Substitutions in a nanobody against a DUF1573 domain-containing protein

A tryptophan on one strand of the target, a DUF1573 domain-containing protein from unclassified Alistipes, was the landmark of this site, and the starting nanobody surrounded it with framework and CDR2 side chains. All structures and binding effects here were computed, and none was measured.

Target sequence: MHGSTDTLRFGRLGSGEIAVLRFQLENTSAKPLVILSTQRSCGCISLDHDAQPLAPGQARTLEMTFDSRGEYGWQLKRMDLILSGAQKPLRIFVEADIE

Starting nanobody: EVQLVESGGGVVQPGGSLRLSCVASRISDDLFAMAWYRQTPGNQRDWLATIIDDGEKRYADSVKGRFTVSRDNAKNTVYLQMNSLRPEDTALYYCRDNLNDYWGQGTLVTVSS

Folding the sequences together gives this model.
Amino acid sequence: MHGSTDTLRFGRLGSGEIAVLRFQLENTSAKPLVILSTQRSCGCISLDHDAQPLAPGQARTLEMTFDSRGEYGWQLKRMDLILSGAQKPLRIFVEADIE
Amino acid sequence: EVQLVESGGGVVQPGGSLRLSCVASRISDDLFAMAWYRQTPGNQRDWLATIIDDGEKRYADSVKGRFTVSRDNAKNTVYLQMNSLRPEDTALYYCRDNLNDYWGQGTLVTVSS
């Protein structure tokens, strides 16, 4: 476990594959939650998001994309979500084994 | 920005051993995924091994059982212990910070028959 429960494991990918994993973002707070921005450790990962607020208690499915072109071997990457009202980013690790 | 410096390359007989080192030149709390690659002329870099911050390790099938990756967090150093070396292991060896996509300059290993 890499410091959170939000590790997305893409498993084994062939080099050149573009893979998508879906995960849920849940707003457990009493205020609307907005993804303000994302910060990624690698251009090989991306996450589409909109600016629509997520109401308290609701969840939204997000898609993490891993582009394995030019990558080889066992990879660990990081995507930070900058969230409204949060002092710290939500850190998502992304794991893939690229052959 | 992290600068990575490899050392420990050299000339060794088949069946011999070498230990490569990769030193990060500045302290970073993001040295979570460090990897070793190698490259022969005219070929792509081949992945060899990765070690992550919790100590989990993975190896390419071609080196499993012969190479061991390890780290010394106090020294910001990652090692590659290479045993039972073969002439086909001759290559330029690189370490990489796979999380942040930084590469070292490489250290040459020659296994001469």

Numbering is sequential along each chain rather than by an antibody scheme, and that tryptophan is target W74. All substitutions were in the binder, each mutant being built on the running best.

1. N98S/N100S changed CDR3. N98 had hydrogen-bonded to the target's W74 backbone and K77, while N100 grazed target S41 and R78. So, mutant versus starting design: the mutant was predicted to bind more weakly. It could not be placed reliably, leaving the cause open.

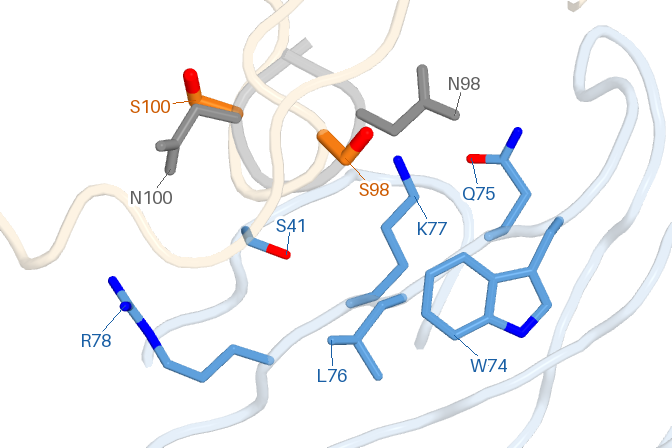
N98S/N100S near target S41 and W74 to R78, with old side chains gray, new ones orange and target residues blue. Here and below, any dashes link polar atoms that lie close in one sampled model; the text follows the consensus of the predictions, so the two can differ.

2. R96Y replaced a CDR3 arginine that formed a salt bridge with target E71, close to the like charge of target K77. Predicted binding was diminished. The tyrosine's placement was uncertain, but losing the charge pair was a plausible cost.

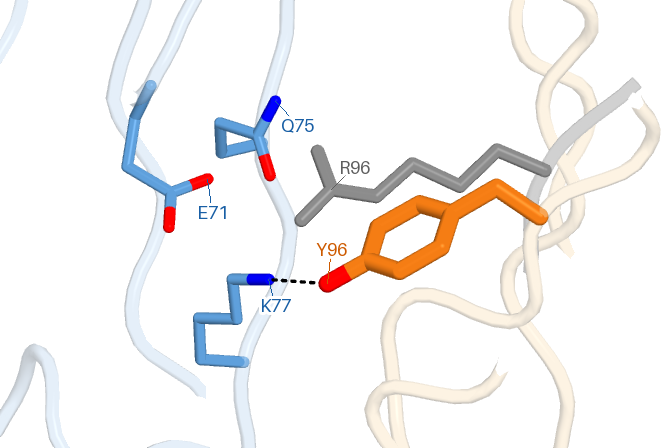
R96Y with target E71, Q75 and K77.

3. N100T altered the asparagine that skimmed target S41 and R78. The computed effect was about neutral, and the starting design stayed. No dependable pose emerged, though the result suggested that this asparagine contributed little.

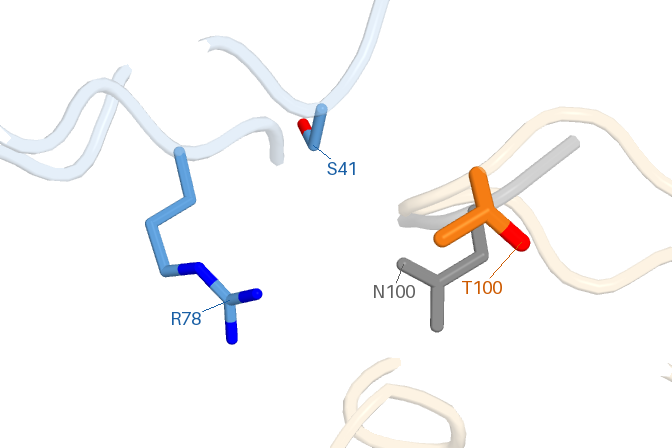
N100T with target S41 and R78.

4. F32Y/R58K changed CDR1's F32, which brushed target R78, and CDR2's R58, which lay against target W74 and paired with E95 and D97. Versus the starting design, this mutant was predicted to bind more tightly, and it became the running best. Y32 hydrogen-bonded to target R91 and rested on F93, while K58 kept W74 and D97 but lost E95. Binder N98 gained a hydrogen bond to target Q75. The tyrosine, with its added hydroxyl, seemed the likelier contributor, but was not tested alone.

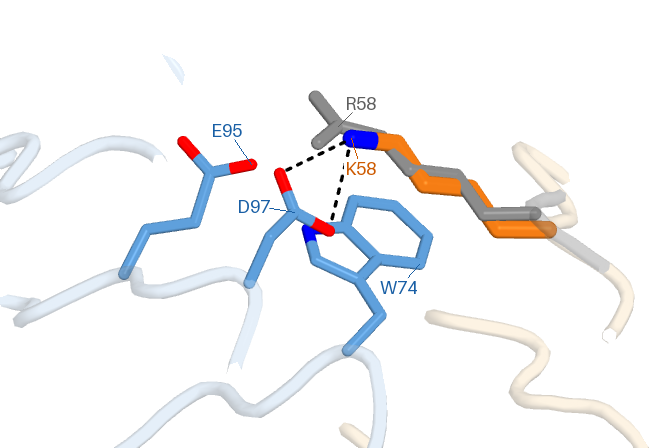
R58K with target W74, E95 and D97.

5. K58R/D101S replaced the lysine touching target W74 and D97, and a CDR3 aspartate that paired with target K77 but sat near acidic E71. Modelled binding was enhanced, making this the running best, with Y32 retained. R58 regained target E95, and S101 hydrogen-bonded to K77. The restored salt bridge, relief of repulsion from E71, or both may have helped.

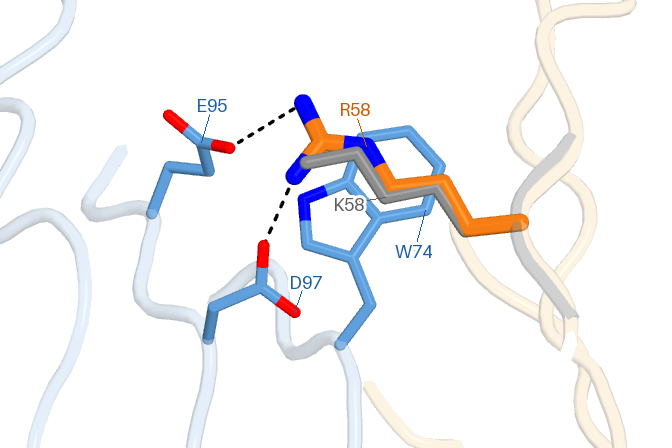
K58R with target W74, E95 and D97.

6. R58K/N98K changed the arginine spanning target W74, E95 and D97, and the asparagine bonded to target Q75 and K77. The predicted effect on binding was strongly unfavorable, with no trustworthy pose. Since K58 had been tolerated in mutant 4, suspicion fell on the new positive charge at 98, near target K77.

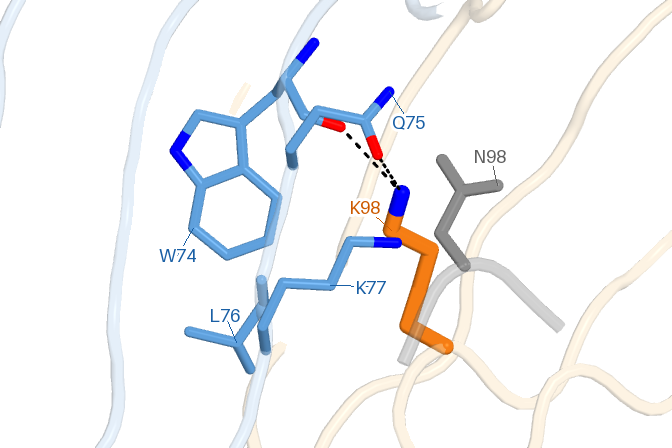
N98K with target W74, Q75, L76 and K77.

7. Y32H/R96K replaced the tyrosine contacting target R91 and F93, and the arginine bonded to target E71 and Q75. Against the running best, the mutant was expected to bind more weakly. H32 only grazed target R78, and K96 kept the E71 salt bridge but lost Q75. Either loss could have mattered.

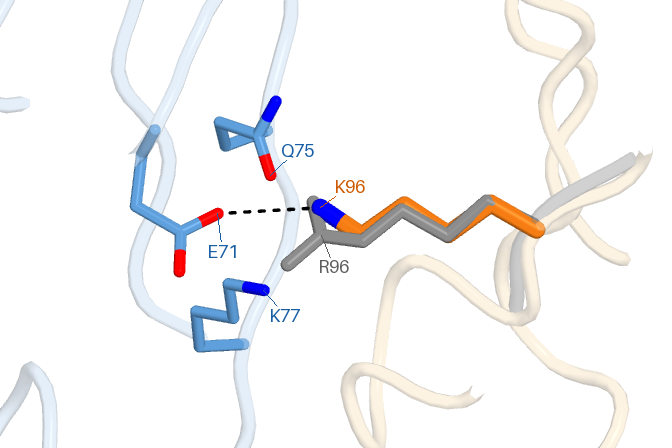
R96K with target E71, Q75 and K77.

8. D53Y/N98T changed a CDR2 aspartate that just reached target H2, and the asparagine engaging target Q75 and K77. Computed binding was essentially unaffected, and neither substitution was kept. Y53 settled against target L76 and F93, and binder I52 also reached L76. T98 retained the backbone bond to K77 but lost Q75, so new hydrophobic contact may have offset a polar loss.

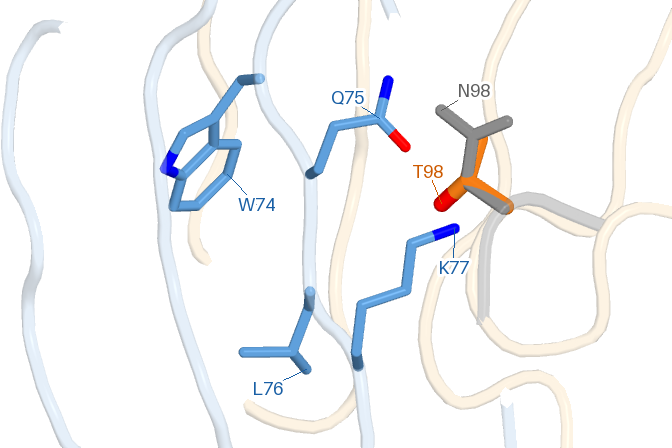
N98T with target W74, Q75, L76 and K77.

9. T50R/D53E altered CDR2, where T50 touched target W74 and hydrogen-bonded to its backbone, and D53 skimmed target H2. The predicted effect was roughly neutral, leaving the running best in place. R50 lay against W74 without the hydrogen bond, and E53 found no lasting partner. Binder Y32 traded target R91 for L76, among other shifts that perhaps balanced out.

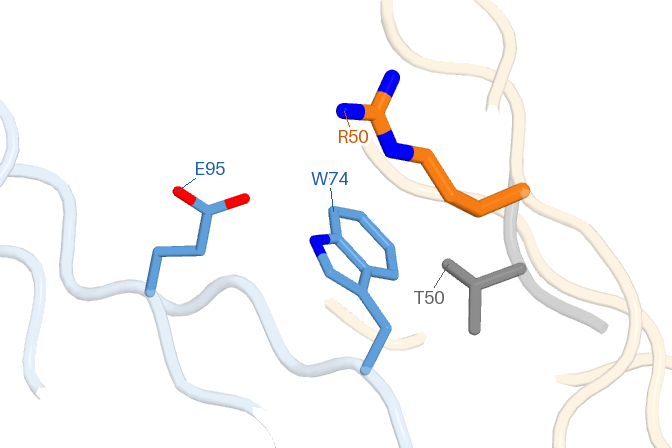
T50R with target W74 and E95.

10. Y32Q/R58L removed the tyrosine at target R91 and F93, and the arginine at target W74, E95 and D97. So, mutant versus running best: far weaker predicted binding. Q32 made no stable contact, and L58 touched W74 but could form no salt bridges. Binder T50's hydrogen bond and E56's contact with W74 also disappeared. Weakening separate patches together probably explained the large drop.

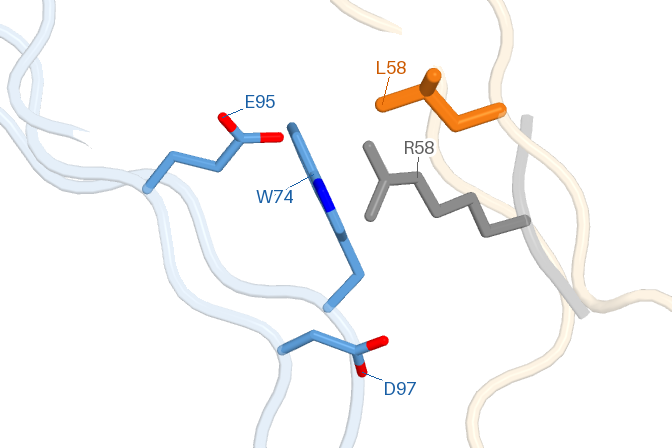
R58L with target W74, E95 and D97.

11. D53H/R58W changed the aspartate beside target H2 and the arginine linking target W74, E95 and D97. Binding was diminished in the prediction. H53 had no steady partner, W58 kept only W74, and the binder's Y32 bond to R91 and E56 contact with W74 lapsed. An aromatic ring apparently could not stand in for arginine's charge.

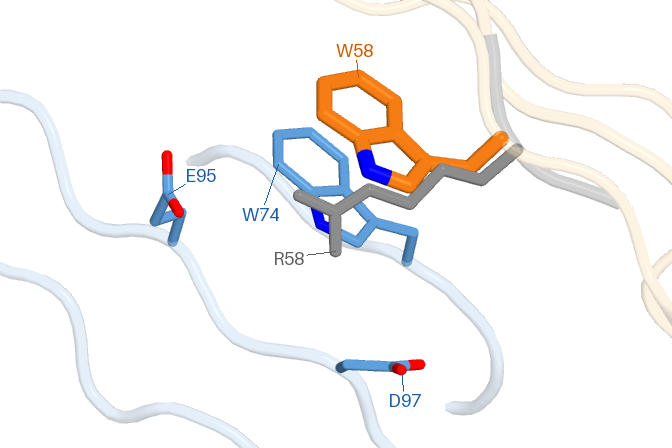
R58W with target W74, E95 and D97.

12. I52T/R96L replaced a CDR2 isoleucine resting on target H2 and W74, and the arginine bonded to target E71 and Q75. The computed effect was strongly unfavorable for binding. No reliable pose was found, but leucine cannot pair with E71 and threonine offers less hydrophobic surface, so both may have hurt.

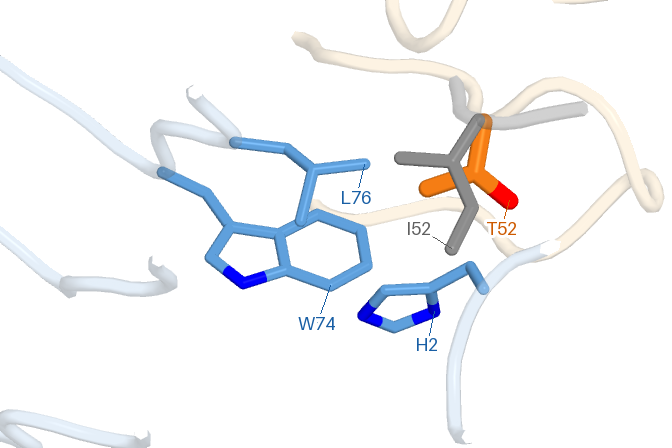
I52T, laid onto the earlier design's pose, with target H2, W74 and L76.

13. R58K/N100G changed the arginine at target W74, E95 and D97, and the asparagine grazing target S41. Compared with the running best, the mutant was predicted to bind far more weakly. Its contacts could not be assigned. Glycine may have loosened CDR3, compounding any cost of the lysine.

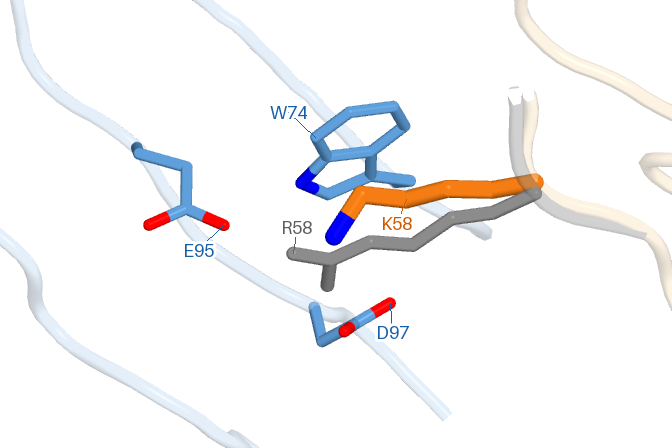
R58K, laid onto the earlier design's pose, with target W74, E95 and D97.

14. D53I/E56I replaced CDR2 acids, D53 lightly touching target H2 and E56 lying against target W74. Modelled binding was little affected, and the mutant was not kept. I53 brushed target M1, I56 had no lasting contact, and binder D29 gained a salt bridge to target R78. E56's contact appeared dispensable or compensated.

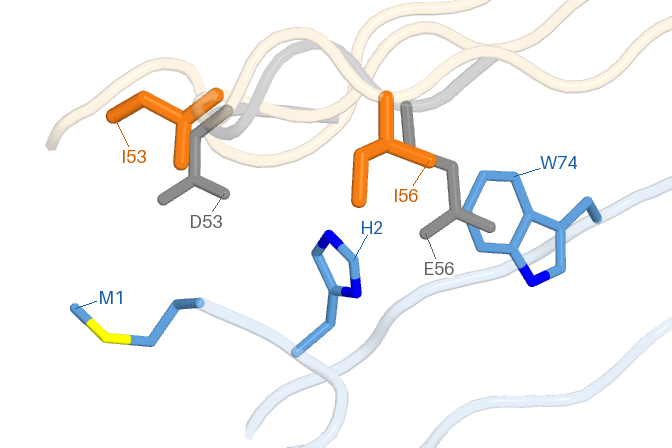
D53I/E56I with target M1, H2 and W74.

15. D54T changed a CDR2 aspartate that only skimmed target H2. The predicted effect was favorable for binding, and this became the running best. T54 made no persistent contact. Elsewhere, binder D29 paired with target R78, binder I52 reached target L76, and binder N98 bonded to the W74 backbone. Each contact had also appeared in mutants that did not improve, so none alone explained the gain. An indirect effect on loop shape or charge was possible.

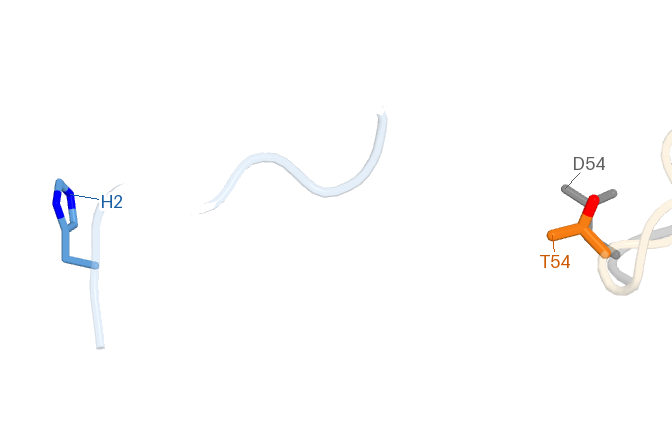
D54T with target H2.

16. D53G/L99F replaced an aspartate now without steady contact, and a CDR3 leucine nestled against target S41, K77 and R78. Predicted binding was greatly diminished. G53 stayed unengaged, while F99 kept the leucine's contacts and added target L76 and F93. Binder D29's salt bridge and N98's bond to W74 were lost. The larger ring may have displaced its neighbors, or glycine may have loosened CDR2.

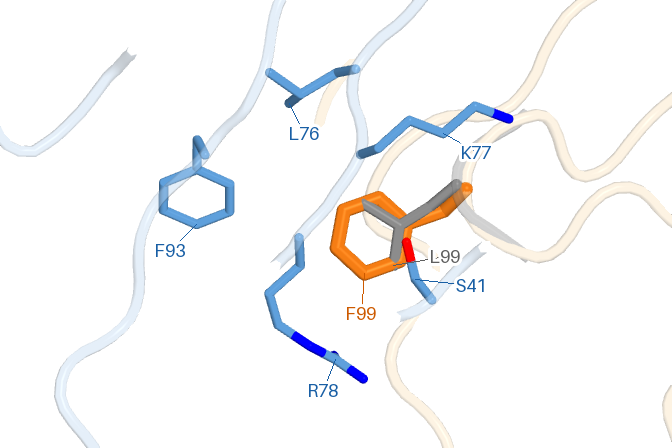
L99F with target S41, L76, K77, R78 and F93.

The overall best was mutant 15, carrying F32Y/D54T/D101S. Its predicted binding was far better than the starting design's, and its interface was modelled with moderate confidence.

Final nanobody: EVQLVESGGGVVQPGGSLRLSCVASRISDDLYAMAWYRQTPGNQRDWLATIIDTGEKRYADSVKGRFTVSRDNAKNTVYLQMNSLRPEDTALYYCRDNLNSYWGQGTLVTVSS

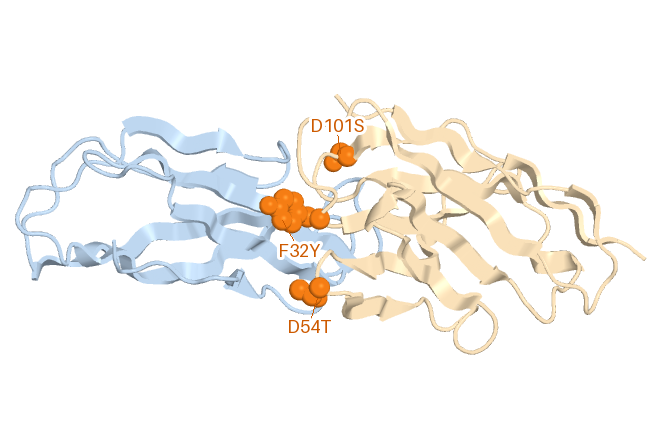
The final complex, with the target pale blue, the binder pale orange and the F32Y/D54T/D101S side chains as orange spheres.

The predictions favored a binder that enclosed target W74 with W47, T50, I52 and R58 and met the nearby acids with arginines: R58 for target E95 and D97, and R96 for target E71. Lysine at 58 appeared in one improved mutant, whereas every mutant lacking R96 fared worse. Along the target's Y72 to R78 stretch, binder Y37, Q44 and N98 supplied hydrogen bonds, with L99 tucked beside them.

The favored design also had tyrosine at 32 to reach target R91 and F93, and small, neutral, polar side chains at 54 and 101, though only D54T was tested alone. Positions 50, 53 and 56 tolerated some changes in paired mutants. The predictions argued against uncharged residues at 58 or 96 and, less certainly because the substitutions came in pairs, against lysine at 98, phenylalanine at 99 and glycine at 53 or 100.